# A minibinder on the helical face of an LprI-like protein

The surface this binder covers is a set of helices and adjoining loops, where nonpolar side chains lie among acidic and polar ones. It belongs to a lysozyme inhibitor LprI-like N-terminal domain-containing protein from Kosakonia. The binder has 66 residues and meets it mainly through its second and third helices and the loop between them. All structures and binding effects here are computed, not measured.

Target sequence: MKAYALVSLLLLFSHHAYSAQKSISHCIEQYGENNDECLADVNDTSEAALNKAYEAKLKEIASFDYTRWWRGSQEQKDRMLATYKQNQKEWLQYRNSYCELVSTQAMGTHVFGEAMLGCVLNMNALRIDQINKIRL

Starting binder: MTEEQRELEEEARQAVADAPKMTAQEAQRTLLRMIFKAERLYEDGLKNPVFFGYLEAYFEEMRKLD

Each trial modifies the current lead, initially the starting binder, and is compared with it. Mutations carry forward only where stated. Target residues are always identified as such; all others belong to the binder.

## The second and third helices

If F to Y at position 52 and R to F at position 63 were made, would binding suffer? No, it is predicted to hold about steady, and the current lead stays. Y52 rests on target M107 just as F52 does. Position 63 trades its salt bridge with target E100 for packing against target N96, S97 and E100, which may offset the lost charge pairing.

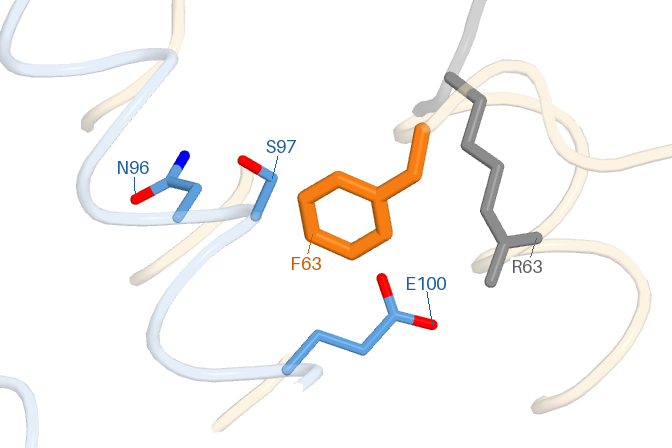
R to F at position 63, with the old side chain gray, the new one orange, and target N96, S97 and E100 blue. Dashes in these pictures mark polar contacts in a single prediction; a bond that most other predictions lack is treated as absent in the text.

Is R to L at position 29, with F to L at position 36, beneficial, detrimental or neutral? Detrimental, by prediction. L29 still touches target D44 but cannot form arginine's salt bridge. F36 lies against target D36, L39, A40, G113 and L117, whereas the smaller leucine misses target L117. Either loss could matter.

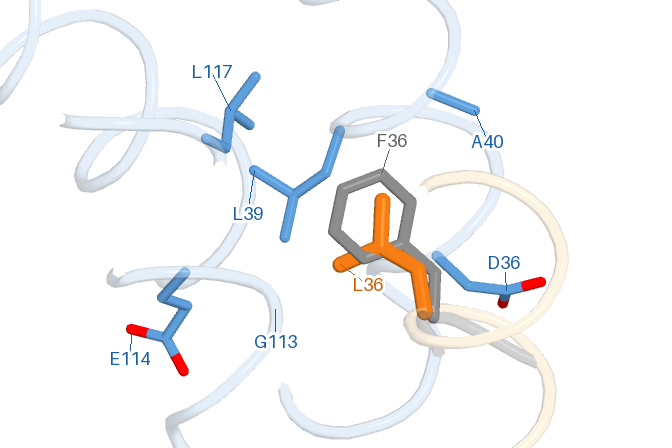
F to L at position 36, among target D36, L39, A40, G113 and L117.

What's the verdict on Q to E at position 25 and R to K at position 29? Unfavorable: weaker predicted binding. Position 25 loses its hydrogen bonds to target E47 and N51, plausibly because glutamate lacks the amide donor and brings like charges together. K29 remains positive but only grazes target N43 and D44, without a salt bridge.

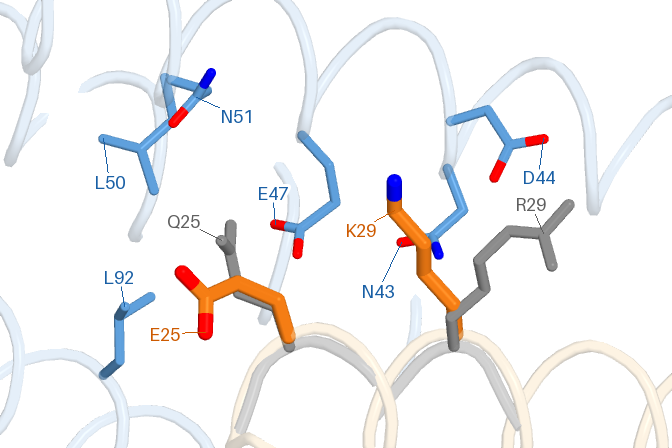
Q to E at position 25 and R to K at position 29, near target D44, E47 and N51.

Do P to K at position 20 and F to L at position 59 weaken or strengthen the grip? They strengthen the modelled grip, and both enter the current lead. Position 20, in the first helix, makes no lasting target contact either way. F59 presses on target E100, M107, F112 and M116, while L59 merely brushes target E100 and M107. Elsewhere, E39 gains a hydrogen bond to the backbone of target F112, and M62 meets target N96. A smaller side chain may let the helices settle differently, though the contacts leave the gain largely unexplained.

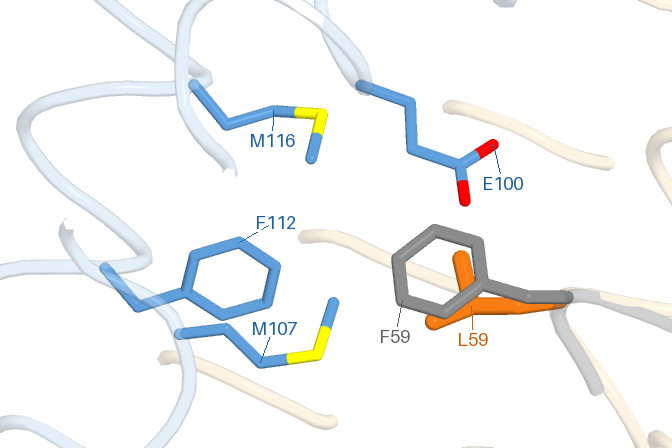
F to L at position 59, beside target E100, M107, F112 and M116.

## The middle of the interface and the binder's loop

Would binding suffer with L to V at position 32 and F to S at position 36? Yes, predicted binding suffers greatly, and no reliable bound arrangement emerges. In the current lead, L32 touches target N43 and M116, one helical turn from F36. Shrinking both probably removes too much nonpolar surface from the middle of the interface.

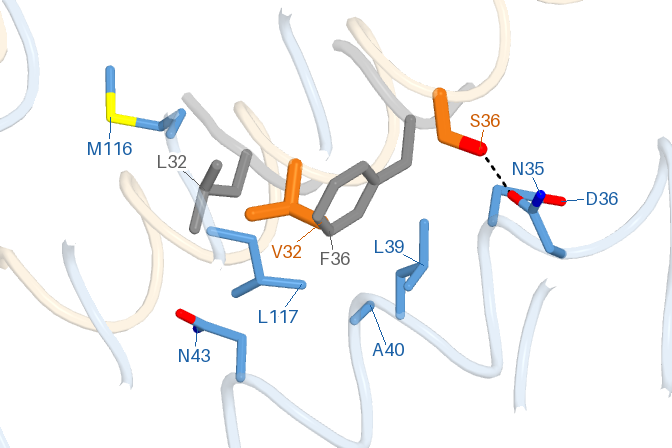
L to V at position 32 and F to S at position 36, near target L39, N43, M116 and L117.

Which label fits F to R at position 36 with E to K at position 43? Strongly detrimental in the prediction. The binder's placement becomes uncertain, so only the old contacts offer clues. Arginine would bring charge to the site by target L39 and L117, where burial is likely costly. The loop mutation might also disturb the backbone hydrogen bond between E43 and target H110.

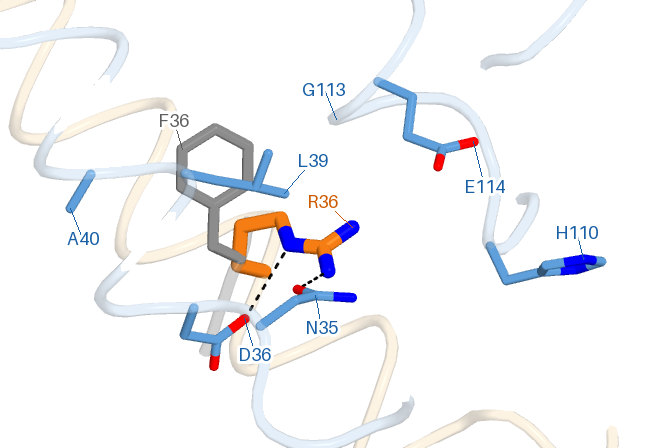
F to R at position 36, with target D36, L39, A40, H110 and G113.

What's the binding verdict on Q to F at position 28 and L to V at position 46? Favorable: predicted binding is stronger, and both mutations are kept. F28 retains glutamine's contacts with target N96 and V120 and adds target M116, suggesting that this patch suits a nonpolar side chain. In the loop, the shorter V46 stays on target F112 but leaves target G108.

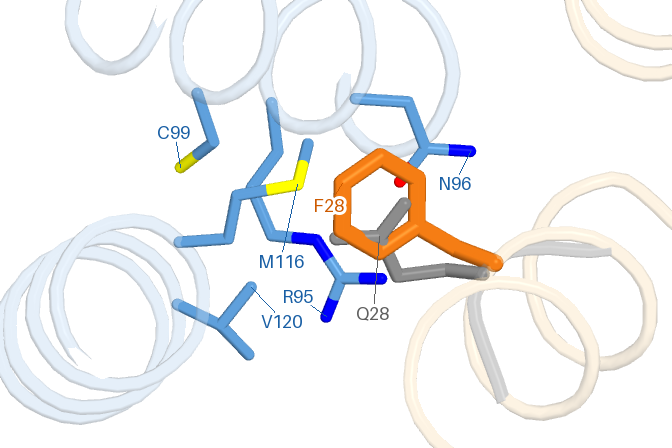
Q to F at position 28, facing target N96, M116 and V120.

Does the grip tighten or loosen with L to F at position 31 and R to Y at position 40? It is predicted to loosen sharply. Position 31 touches target M116 either way. Y40 lies against target E33 and H110, giving up arginine's salt bridge with target D36, and A24 loses its backbone hydrogen bond to target N96. The new rings apparently do not make up for these polar links.

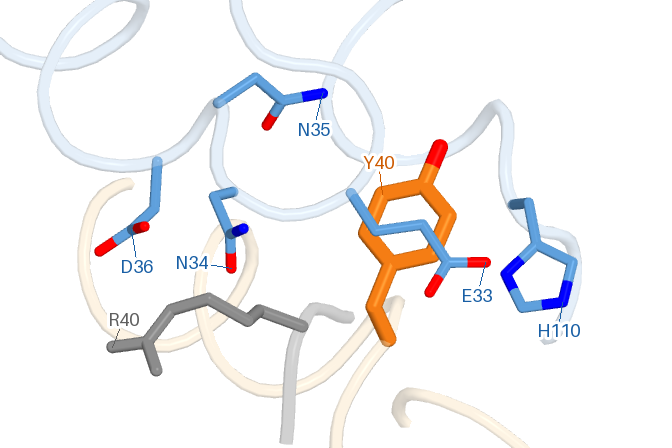
R to Y at position 40, near target E33, N34, D36 and H110.

If L to V at position 41 and K to G at position 47 were made, would binding suffer? No, it is expected to improve, and both join the current lead. Neither residue at position 41 holds a target contact. K47 leans on target M107 and G108, whereas G47 forms a backbone-to-backbone hydrogen bond with target G108, perhaps allowed by glycine's wider range of backbone angles. F52 also gains target G108 and L55 gains target F112, while E39 shifts its hydrogen bonding from the backbone of target F112 and G113 to target H110.

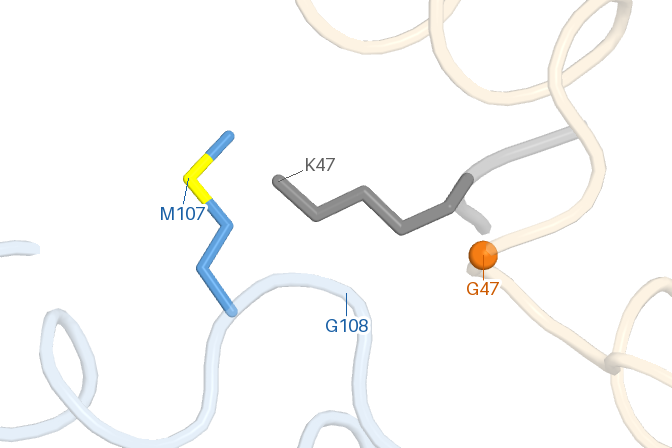
K to G at position 47, beside target M107 and G108.

## Along the second helix

Is F to Y at position 36, with R to K at position 40, beneficial, detrimental or neutral? Highly detrimental, as modelled. Both mutations look conservative, yet no dependable complex results. Tyrosine's hydroxyl may fit poorly where F36 meets target L39 and L117, and lysine may not reproduce the R40 salt bridge with target D36.

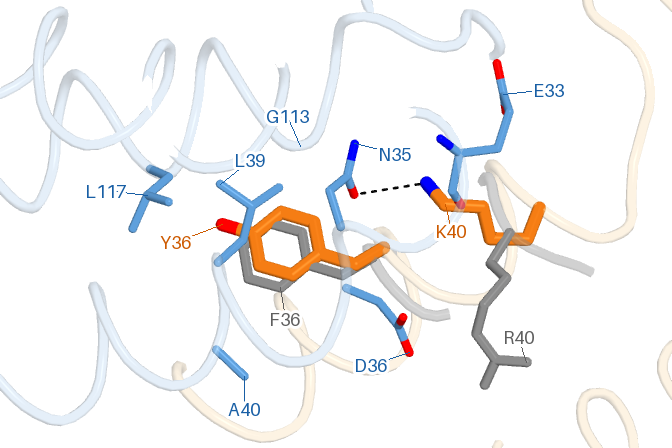
F to Y at position 36 and R to K at position 40, with target D36, L39, A40 and L117.

What's the verdict on Q to E at position 5 and F to L at position 28? Favorable: computed binding strengthens, and both carry forward. Position 5, in the first helix, has no persistent target contact before or after. L28 keeps target N96 and V120 but releases target M116, while A24 gains target L92 and Q93. Leucine may supply nonpolar surface with less bulk, letting this end of the helix sit closer.

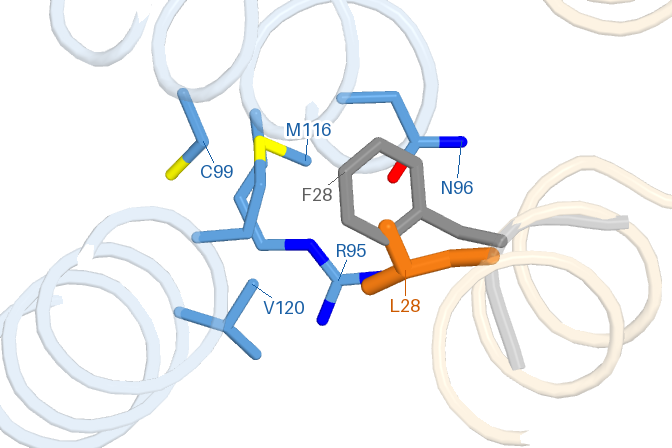
F to L at position 28, facing target N96, M116 and V120.

Do E to Q at position 39 and D to N at position 66 strengthen or weaken the hold? They weaken the predicted hold. E39 hydrogen-bonds to target H110, whereas Q39 bonds to the backbone of target H110 and G113. Position 66 keeps its backbone bond to target Q93, but V46 loses the contact it now has with target G108. Removing negative charge may matter, although the contacts give no clear cause.

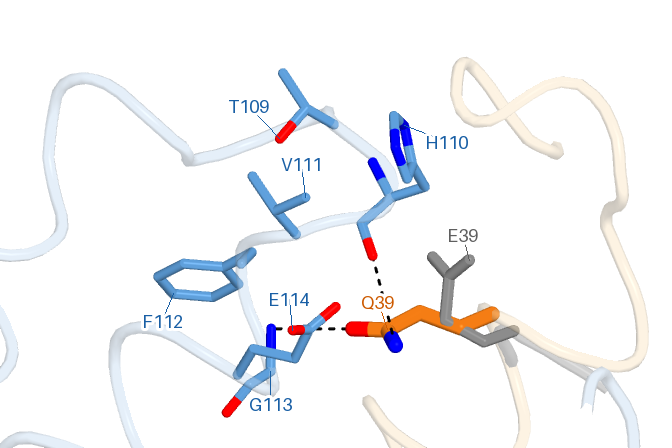
E to Q at position 39, beside target H110, F112 and G113.

Would L to W at position 28 and R to F at position 33 hurt binding? Yes, the predicted loss is large. W28 adds target C99 and M116 to leucine's contacts, and F33 settles on target A40, which R33 only skims. However, A24 parts from target Q93 and F36 from target A40. The bulky rings may gain their contacts by displacing their neighbors.

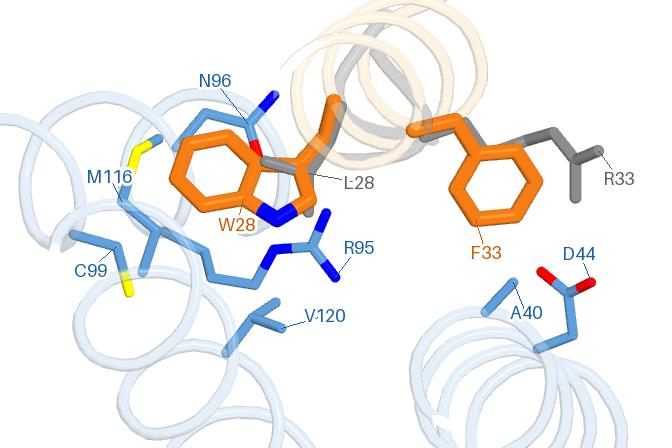
L to W at position 28 and R to F at position 33, with target A40, N96, C99, M116 and V120.

## The patches around target L39 and M107

Which label suits R to L at position 40 with L to Y at position 59? Detrimental to predicted binding. L40 remains against target N34 and D36, but the salt bridge is gone. Y59 reaches target E100 and F112 as well as target M107, much like the original phenylalanine. Lost charge pairing, renewed bulk or both could be responsible.

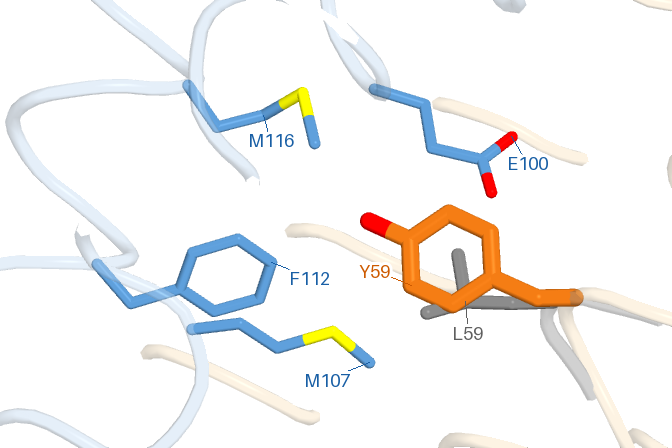
L to Y at position 59, beside target E100, M107 and F112.

What's the binding verdict on I to V at position 35 and F to W at position 36? Unfavorable: weaker binding is expected. V35 still meets target F112, and W36 touches the same target residues as phenylalanine. Elsewhere, packing is lost between A24 and target Q93, L28 and target N96, and R40 and target D36, suggesting that the larger ring may shift the helix.

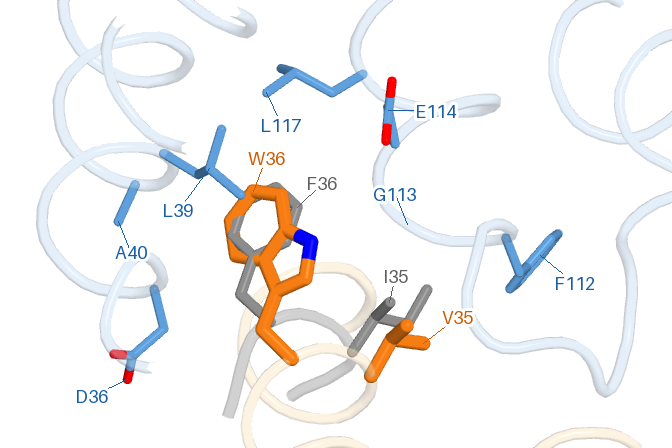
I to V at position 35 and F to W at position 36, among target L39, A40, F112 and L117.

Is the grip weaker or stronger after R to M at position 33 and F to M at position 36? Weaker, in the prediction. M33 makes fuller contact with target A40 than arginine does. M36 holds on to target D36, L39 and L117 but loses target A40 and G113, so a flexible chain seems to cover this patch less well than a flat ring.

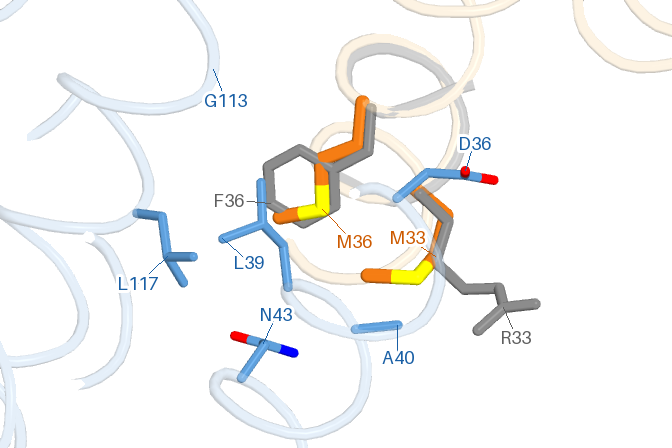
R to M at position 33 and F to M at position 36, near target L39, A40, G113 and L117.

If F to I at position 36 and E to Y at position 39 were made, would binding suffer? Yes, modelled binding falls steeply, and the binder cannot be placed with confidence. Isoleucine branches near the backbone and may not span the F36 patch, while tyrosine may disrupt the hydrogen bond that E39 makes to target H110.

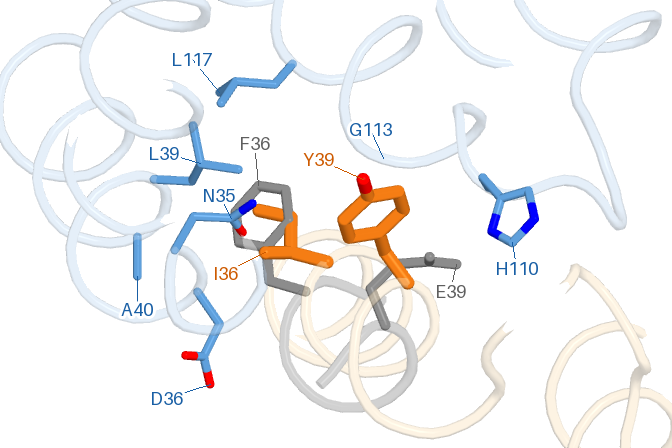
F to I at position 36 and E to Y at position 39, with target L39, H110, G113 and L117.

Is E to N at position 43, with L to K at position 59, beneficial, detrimental or neutral? Severely detrimental, by prediction. Position 43 exchanges a faint contact with target H110 for one with target E33. K59 only skims target E100, M107 and F112, in place of leucine's packing on target M107, and E39 loses its hydrogen bond to target H110. A charge may be poorly suited beside the target's methionine.

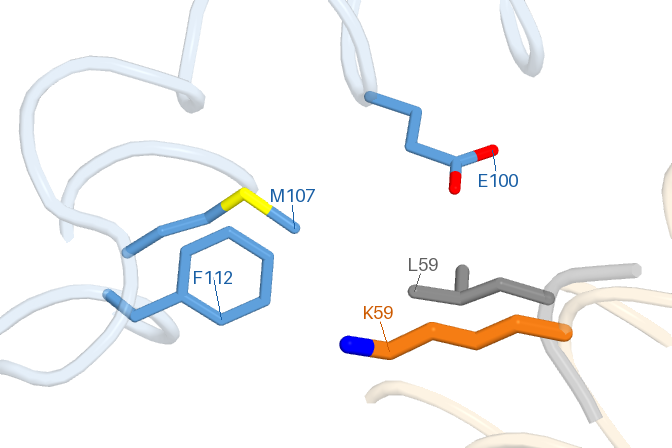
L to K at position 59, near target E100, M107 and F112.

What's the verdict on L to R at position 59 and L to Y at position 65? Unfavorable: predicted binding weakens. R59 gains a salt bridge with target E100 but gives up packing on target M107, while position 65 hardly engages the target in either form. L55 also loses target F112, and M62 loses target N96. The new charge pair apparently cannot repay the lost packing.

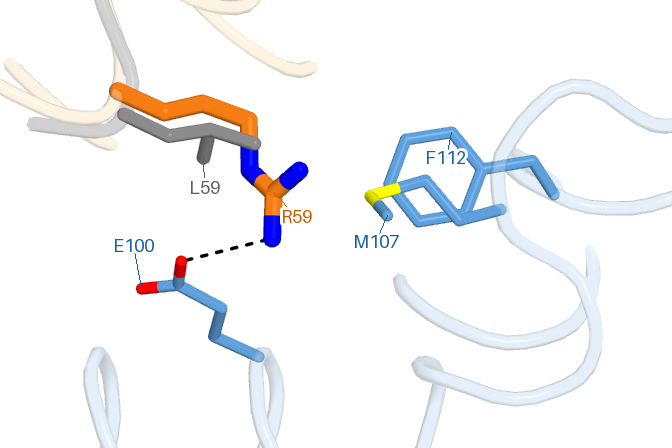
L to R at position 59, near target E100, M107 and F112.

## The whole interface

The best design is the current lead formed by Q to E at position 5 and F to L at position 28. It also carries K20, V41, V46, G47 and L59 from earlier trials. It is predicted to bind far better than the starting binder, and its interface is modelled with confidence.

Final binder: MTEEERELEEEARQAVADAKKMTAQEALRTLLRMIFKAERVYEDGVGNPVFFGYLEAYLEEMRKLD

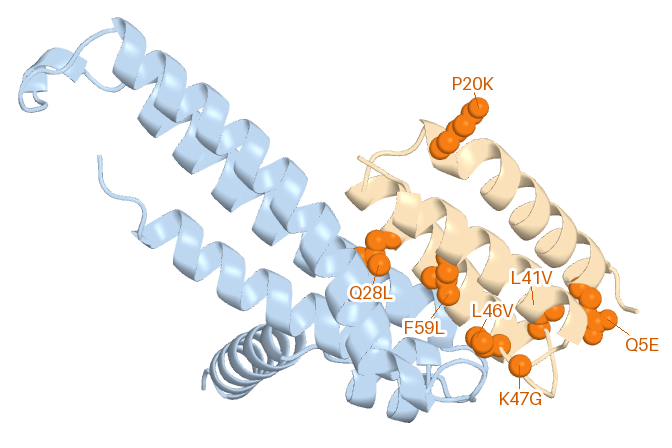
The final complex, with the target pale blue, the binder pale orange, and side chains that differ from the start as orange spheres.

Because mutations come in pairs, preferences at single positions remain inferences. The predictions most consistently favor phenylalanine at position 36, lying across target D36, L39, A40, G113 and L117: every trial that replaces it fares worse. They favor medium-sized nonpolar side chains at position 28, against target N96 and V120, and at position 59, against target M107, with leucine preferred at both. In the loop, they favor glycine at position 47, bonded to the backbone of target G108.

Around this packing, the favored designs keep specific polar partners: Q25 with target E47 and N51, R29 with target D44, E39 with target H110, and R40 with target D36. The R63 salt bridge appears more negotiable. The predictions argue against tryptophan at position 28, charged or aromatic side chains at position 59, and assuming that lysine can stand in for arginine at positions 29 and 40. On this surface, they favor side chains that fit without disturbing their neighbors over those that simply touch more of the target.